Scientist: The target is a SnoaL-like domain-containing protein from Actinomycetes.
Target sequence: MTDTARQFMTEFFTSFTREITADGSDPGPVVDRYYTPDIVQTADGIRIDRERLVAHIRPVRKNLADFAFEVHEALRDGERIAARFTIHATDRRGRRTATEVHLFGELAPDGRIRRTHQLSRTIKDPEADGTSPRGEEASKEGDGP
Starting binder sequence: SDEDEEDAEELLAVMRIAKAEGTFTKKPPRLLGFYYYWIPSTREWVAFPSLTEEEIEAVQARL

Co-folded model of the target and the binder:
Amino acid sequence: MTDTARQFMTEFFTSFTREITADGSDPGPVVDRYYTPDIVQTADGIRIDRERLVAHIRPVRKNLADFAFEVHEALRDGERIAARFTIHATDRRGRRTATEVHLFGELAPDGRIRRTHQLSRTIKDPEADGTSPRGEEASKEGDGP
Amino acid sequence: SDEDEEDAEELLAVMRIAKAEGTFTKKPPRLLGFYYYWIPSTREWVAFPSLTEEEIEAVQARL
Repeated sequence: MTDTARQFMTEFFTSFTREITADGSDPGPVVDRYYTPDIVQTADGIRIDRERLVAHIRPVRKNLADFAFEVHEALRDGERIAARFTIHATDRRGRRTATEVHLFGELAPDGRIRRTHQLSRTIKDPEADGTSPRGEEASKEGDGP
Repeated sequence: SDEDEEDAEELLAVMRIAKAEGTFTKKPPRLLGFYYYWIPSTREWVAFPSLTEEEIEAVQARL
């Protein structure tokens, strides 16, 4: 159960991020494959609907050089999900960050995300938190489906 | 560094626009580790990758 939920969330975020950063992908259709039309993502208290979620892809493509997801814990109970994960990101200037995210969400019956609430914090010393520092292989992974 | 100063000045300018347009927040959302401000007039996000919370707060203090 927990391993299945963790695998689902890892694949979701990695696949989504890979698709939105892929050359020539069309942002609207990519978002629609992973999120419902009525998606509302509340990130750090700010509501992000479909239009805003689609719009964030351009800055991601401009700035993101490498990424990796490390899902520490995940739970799924029917249509409800929860996860704690770290995003390892490298920007195009080579600056690396590690961000821990706590997320609660709701899935549609087809597995797309309908709603999330998430809070983030910067990891100042990744080794002290037990989170692995980002490595050179991060370019193969992303923010989920 | 010169890049850090340019990033801070760009962020300050964007914060001023967001404030004028009603979307400024002290805790901008983070997506993929980047901070974002929504600009309604252009219907775009402006992202600020690789800034620390301290750097964001320092720019906010100049607002």
Every structure here, and every verdict that a substitution raises, lowers or preserves binding, is computed, not measured. The first mutant carries F34S and E44Y. What consequence do they have for the binding of the binder to the target?

Colleague: Binding is predicted to become much weaker, so the starting design stays the incumbent. The binder's F34, in a loop, lies against the target's N63 and L64, while E44, on the second strand, forms a salt bridge with the target's R58. The mutant's modelled placement is too uncertain to read new contacts from. A likely reason is that serine offers little hydrophobic surface and tyrosine has no charge to pair with R58, but the two effects can't be separated.

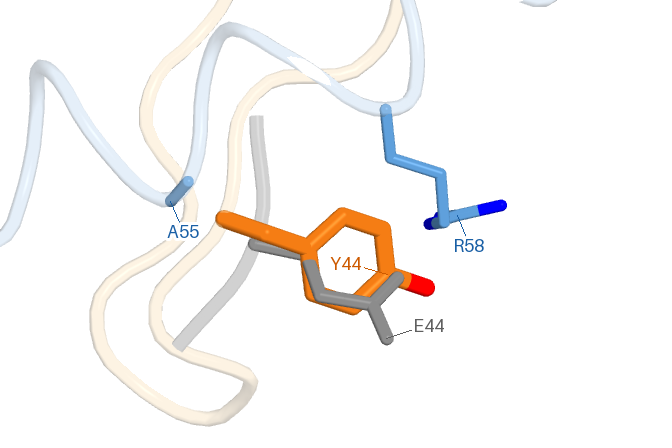
Close-up of E44Y, with the old side chain gray, the new one orange and the target's A55 and R58 blue. Only one of the repeated predictions is pictured each time, with dashes for its possible hydrogen bonds; the text goes by what most predictions agree on, which may be fewer bonds.

Scientist: Next, L31V with E54A. Would this pair tighten or loosen the grip on the target?

Colleague: Loosen it, by a large margin in the predictions; the incumbent stays. L31 sits in the binder's loop against I48, on a target strand, and H56, on a target helix. Valine keeps H56 but loses I48. E54, on the second helix, has no lasting contact before or after. The neighboring R30 also loses its backbone hydrogen bond to the target's D44 and its contact with S120. Valine's shorter side chain may fill the site less well.

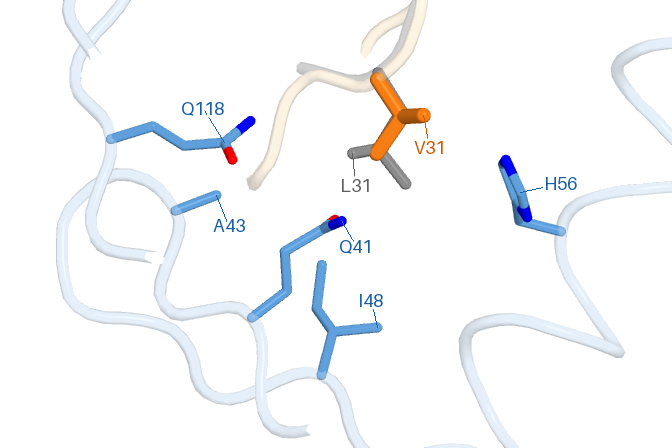
Close-up of L31V, with the target's Q41, A43, I48, H56 and Q118.

Scientist: Now L31T and W45F together. Which direction does binding move?

Colleague: Sharply downward, as predicted, and the incumbent is kept. W45, on the binder's second strand, covers the target's I48, R52, A55 and H56, and its side chain hydrogen-bonds to the backbone of R52. Once again the model finds no placement it can trust, so the replacement contacts are unknown. Phenylalanine is aromatic but can't make that side-chain hydrogen bond, and threonine is smaller and more polar than leucine. Either change could plausibly hurt.

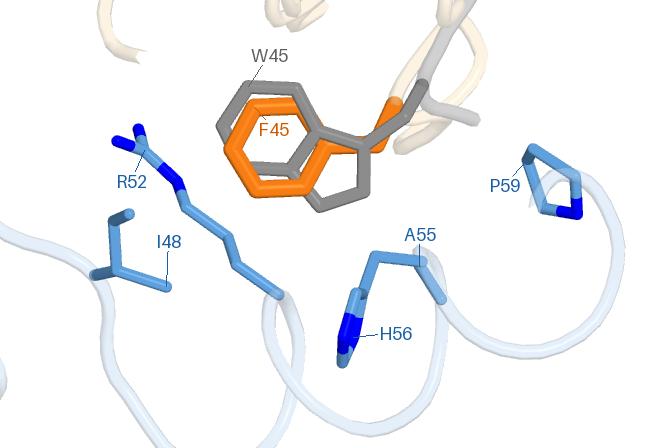
Close-up of W45F, with the target's I48, R52, A55, H56 and P59.

Scientist: What about W45N with E53S: is the pair deleterious to binding of the target?

Colleague: Yes, strongly deleterious by prediction, and the incumbent holds. N45 still hydrogen-bonds to the backbone of the target's R52 and adds a hydrogen bond to H56, yet it no longer covers I48, R52 or A55. E53, on the second helix, only grazes the target's T122, and serine has no steady contact. The whole pose shifts: L31 gains a backbone hydrogen bond to H56, while Y36 loses P59. It seems that polar bonds from a small side chain don't make up for tryptophan's broad surface.

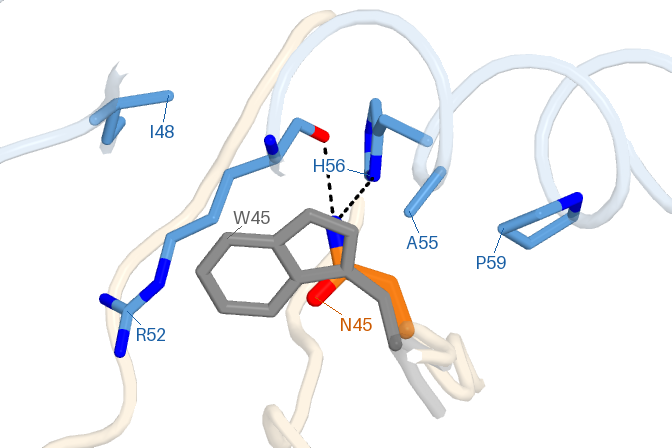
Close-up of W45N, with the target's I48, R52, A55, H56 and P59.

Scientist: Then K27R and S50A. Do they strengthen or weaken the complex with the target?

Colleague: They strengthen it, according to the predictions, and this mutant becomes the incumbent. In the loop, K27 merely brushes the target's D44 and I46; R27 forms a salt bridge with D44. S50 gives up a hydrogen bond to D91 and a backbone one to R95, and A50 rests on T97 and T122 instead. L31 loses I48 here too, so that loss alone need not be harmful. The new pairing of opposite charges at D44 may help, though the share of each substitution is unknown.

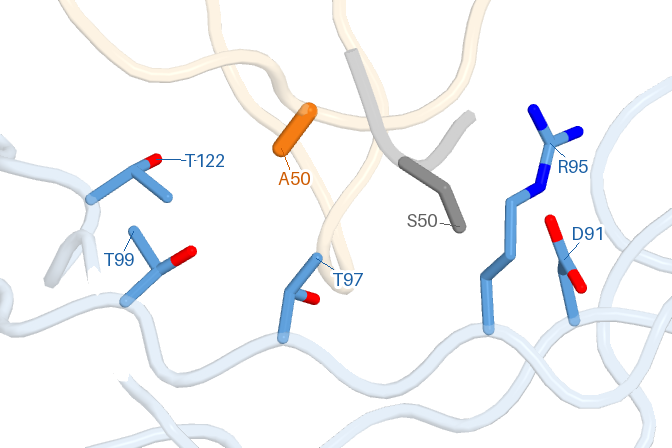
Close-up of S50A, with the target's D91, R95, T97, T99 and T122.

Scientist: On that new incumbent, try E3Q with Y35K. What consequence does this have for binding?

Colleague: Binding is expected to become much weaker, so the incumbent is unchanged. E3, on the binder's first helix, lies near the target's R93, and Q3 actually touches R93 more firmly. Y35, on the first strand, has no steady contact, nor does K35. Elsewhere, R30 loses S120, P49 loses R95 and A50 loses T122. Glutamine lacks the negative charge that suits an arginine, but these contacts don't really explain so large a drop.

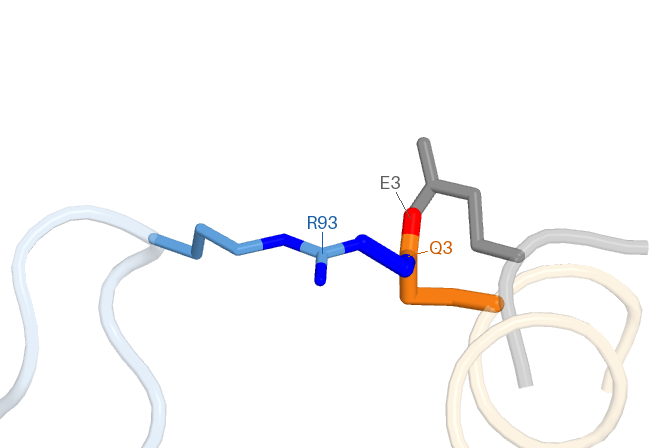
Close-up of E3Q, with the target's R93.

Scientist: And P29T plus A50N: would they tighten or loosen the grip?

Colleague: Loosen it, and the predicted loss is large; the incumbent remains. P29, in the loop, sits on the target's strand residues A43 and I46, whereas T29 only skims I46 and I48. A50 touches T97 and T122, and N50 keeps just T97. R30 also loses its backbone hydrogen bond to D44. One plausible factor is a more polar side chain replacing proline beside hydrophobic residues, but N50 may share the blame.

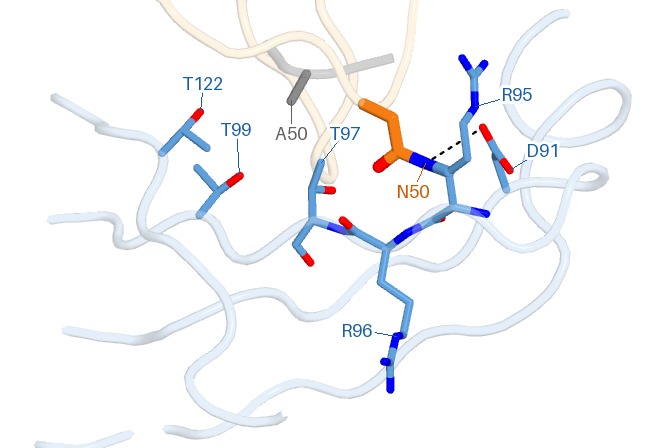
Close-up of A50N, with the target's D91, R95, R96, T97, T99 and T122.

Scientist: Which direction does binding move with T25V and Y36S?

Colleague: Downward in the predictions, though not as drastically; the incumbent stays. T25 rests on the target's I46, and so does V25. Y36, on the first strand, covers H56 and P59 on a target helix, and S36 reaches neither. R30 loses its backbone hydrogen bond to D44, while F34 gains A89. Since V25 keeps its contact, the missing aromatic surface at 36 is the likelier cause, but the pair doesn't prove it.

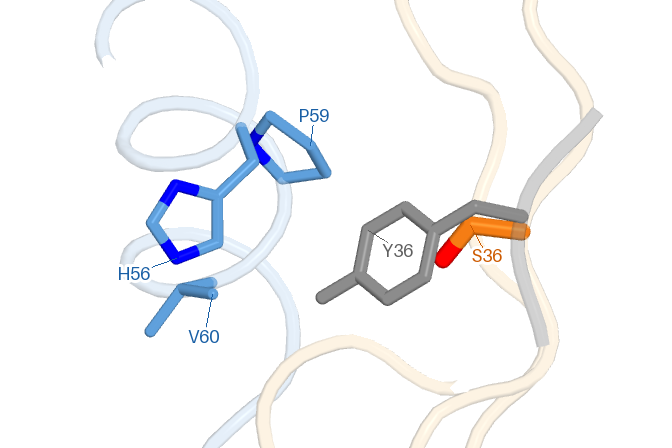
Close-up of Y36S, with the target's H56, P59 and V60.

Scientist: Is the combination of G33H and W45M deleterious?

Colleague: Yes, it is predicted to be deleterious, and the incumbent is retained. H33 gains a good deal: a hydrogen bond to the target's T17 and contacts with T17, L64, F67 and F69, where G33 barely reached the target. Next to it, though, L32 loses T17 and V60. M45 still touches R52, A55 and H56 but loses I48 and the hydrogen bond to the backbone of R52. Methionine is hydrophobic, yet it has neither tryptophan's aromatic breadth nor its hydrogen bond, which may outweigh the gains at 33.

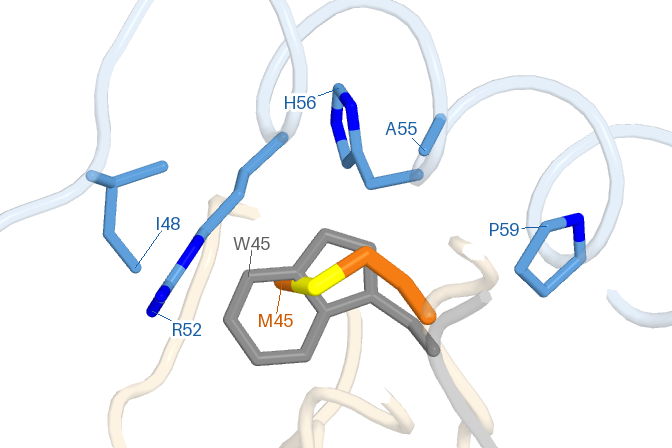
Close-up of W45M, with the target's I48, R52, A55, H56 and P59.

Scientist: Does F34L with Q60A strengthen or weaken the complex?

Colleague: It strengthens it, by prediction, and the mutant is the new incumbent. F34 lies against the target's N63, L64 and D91; L34 turns to V60 and N63. Position 60, on the second helix, has no steady contact either way. Around them, R30 gains a hydrogen bond to S120, L31 regains I48 and Y35 reaches T122, while P49 loses R95. Leucine keeps the site hydrophobic and meets V60, which may be why the smaller side chain is tolerated.

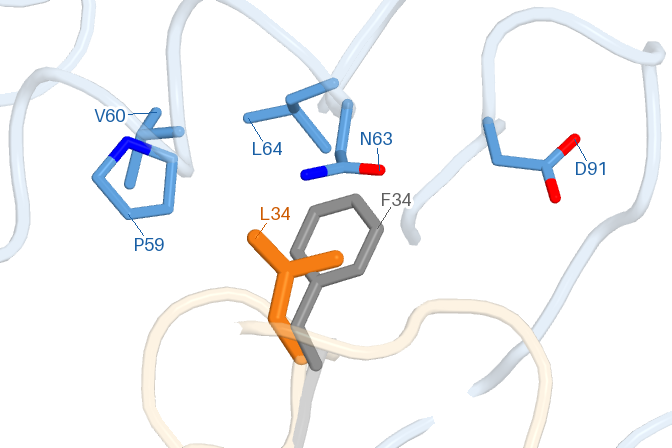
Close-up of F34L, with the target's P59, V60, N63, L64 and D91.

Scientist: Now R27N and W45Q. What do they do to binding?

Colleague: Binding is predicted to become much weaker, and the incumbent is kept. In this incumbent R27 only grazes the target's D44 and I46, and N27 has no steady contact. Q45 hydrogen-bonds to R52 and H56 and touches A55 and H56, but I48 is uncovered. R30 loses its backbone hydrogen bond to D44 as well. As with N45, polar bonding apparently fails to replace tryptophan's hydrophobic surface, although N27 may contribute.

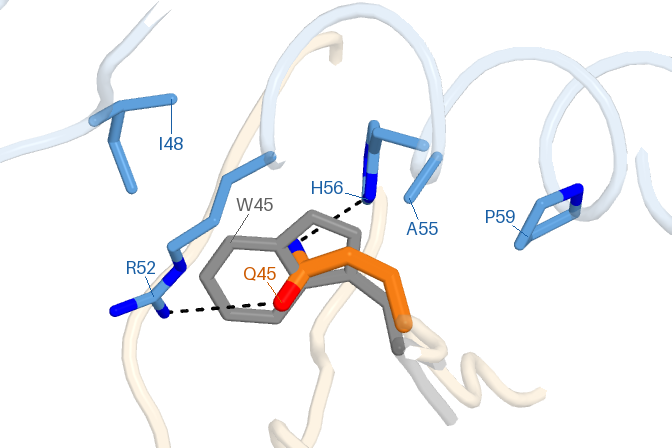
Close-up of W45Q, with the target's I48, R52, A55, H56 and P59.

Scientist: Would D2E and R27E tighten or loosen the grip?

Colleague: Loosen it, the predictions say, and the incumbent stands. Position 2, near the start of the first helix, has no steady contact in either form. E27 still brushes the target's D44, but now negative faces negative, a likely source of repulsion. Farther off, A50 loses a backbone hydrogen bond to K124, T52 loses I123 and E53 loses R121.

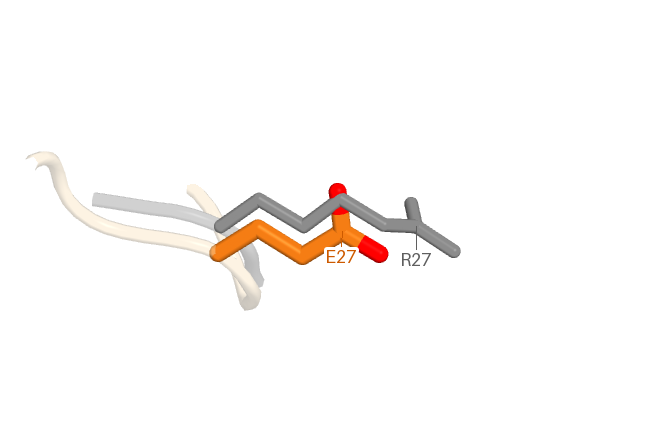
Close-up of R27E, with no target residue close enough to be drawn.

Scientist: Which direction does binding move with R43Y and A50R?

Colleague: Steeply downward, as modelled; the incumbent stays. R43, on the second strand, forms a salt bridge with E51 on a target helix, and Y43 just grazes it. A50 touches R95 and makes a backbone hydrogen bond to K124; R50 loses both and only brushes T97 and T122. R30 also loses its bonds to D44 and S120. Tyrosine has no charge to offer E51, and a bulky positive residue at 50 may suit this site poorly, but the two can't be told apart.

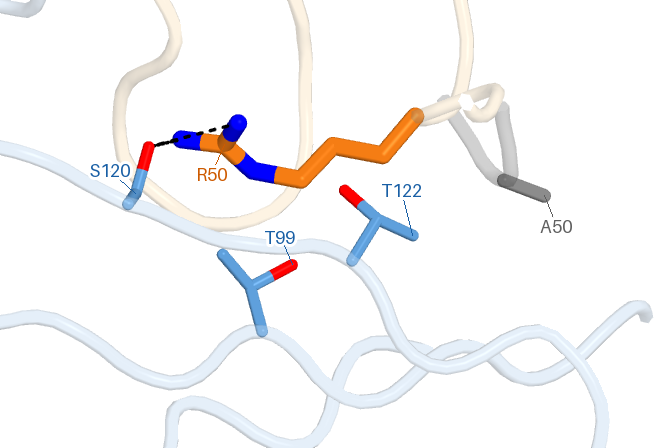
Close-up of A50R, the old binder laid onto the new pose, with the target's T99, S120 and T122.

Scientist: Is L34F, paired with E53P, deleterious to binding?

Colleague: Yes, deleterious in the predictions, so L34 and E53 remain in the incumbent. F34 returns to the target's N63, L64 and D91 and gives up V60. E53 rests on R121, and its side chain hydrogen-bonds to the backbone of T122; P53 barely meets T122. Proline's side chain can't form that hydrogen bond, a probable part of the loss. Phenylalanine at 34 may add to it.

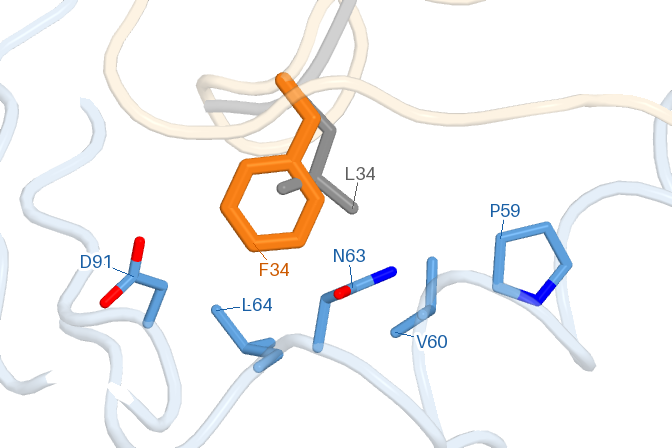
Close-up of L34F, with the target's P59, V60, N63, L64 and D91.

Scientist: Do R30M and L51Y strengthen or weaken the complex?

Colleague: They are predicted to strengthen it, and this mutant takes over as the incumbent. R30 has a salt bridge and a backbone hydrogen bond to the target's D44, plus a hydrogen bond to S120. M30 drops them all and lies on I87 and T99, on target strands. L51 only skims the target, while Y51 hydrogen-bonds to R134 and rests against it. Hydrophobic contact at 30 and the new bond at 51 together seem to repay the lost polar ones.

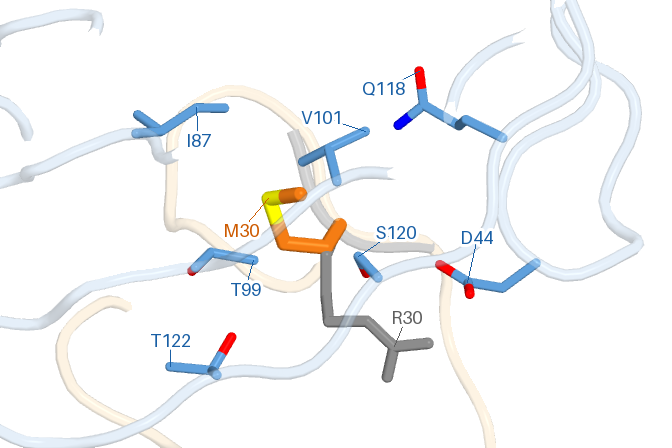
Close-up of R30M, with the target's D44, I87, T99, V101, Q118, S120 and T122.

Scientist: And E3I with W45Y: what consequence for binding?

Colleague: Binding is predicted to become weaker, and the incumbent is retained. E3 has a salt bridge with the target's R93, and I3 has no steady contact, although E10 picks up a salt bridge with R93. Y45 keeps R52, A55 and H56 but loses I48 and the hydrogen bond to the backbone of R52. Isoleucine can't pair with an arginine's charge, and tyrosine is smaller than tryptophan, so both may matter.

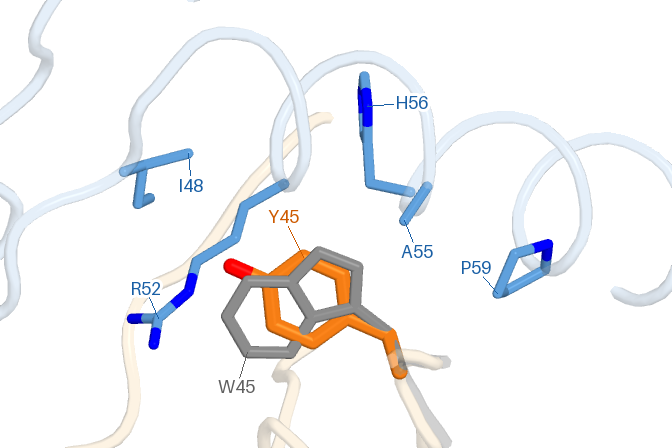
Close-up of W45Y, with the target's I48, R52, A55, H56 and P59.

Scientist: So which design ends up best?

Colleague: The mutant that brought in R30M and L51Y, which also carries K27R, S50A, F34L and Q60A. It is predicted to bind far better than the starting design.
Final binder sequence: SDEDEEDAEELLAVMRIAKAEGTFTKRPPMLLGLYYYWIPSTREWVAFPAYTEEEIEAVAARL

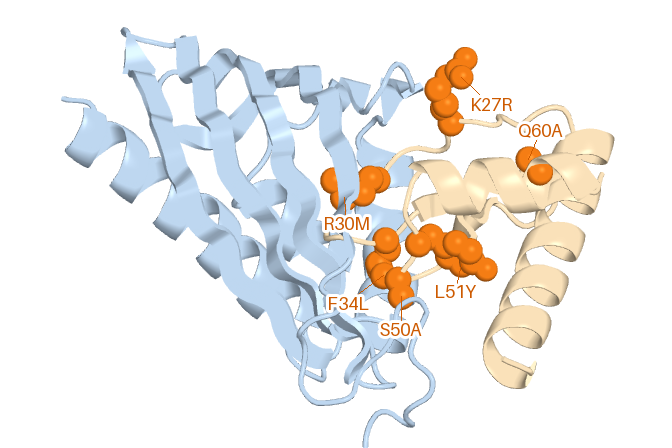
The whole final complex, target pale blue and binder pale orange, with the side chains that differ from the start as orange spheres.

Scientist: What does this target want from a binder?

Colleague: The predictions favor a broad aromatic at 45 above all. Tryptophan covers I48, R52, A55 and H56 and hydrogen-bonds to the backbone of R52. Phenylalanine, tyrosine, methionine, asparagine and glutamine all came out worse there, though always alongside another substitution.

Around it, the binder's loop should stay hydrophobic where it meets the target: leucine at 31, proline at 29, leucine at 34 and methionine at 30. Tyrosine at 36 appears useful over H56 and P59.

Charge should be opposite to the target's. Acidic residues at 3 and 7 on the first helix suit R93, and arginine at 43 suits E51. Near D44, arginine at 27 looks better than asparagine or glutamate, even though its contact there isn't constant. At the other edge, alanine at 50 fares better than asparagine or arginine, tyrosine at 51 engages R134, and glutamate at 53 holds the backbone of T122.

What to avoid is small polar side chains on the hydrophobic patches, like charges facing each other, and proline at 53. Because substitutions came in pairs, these remain leanings for single positions, not proofs.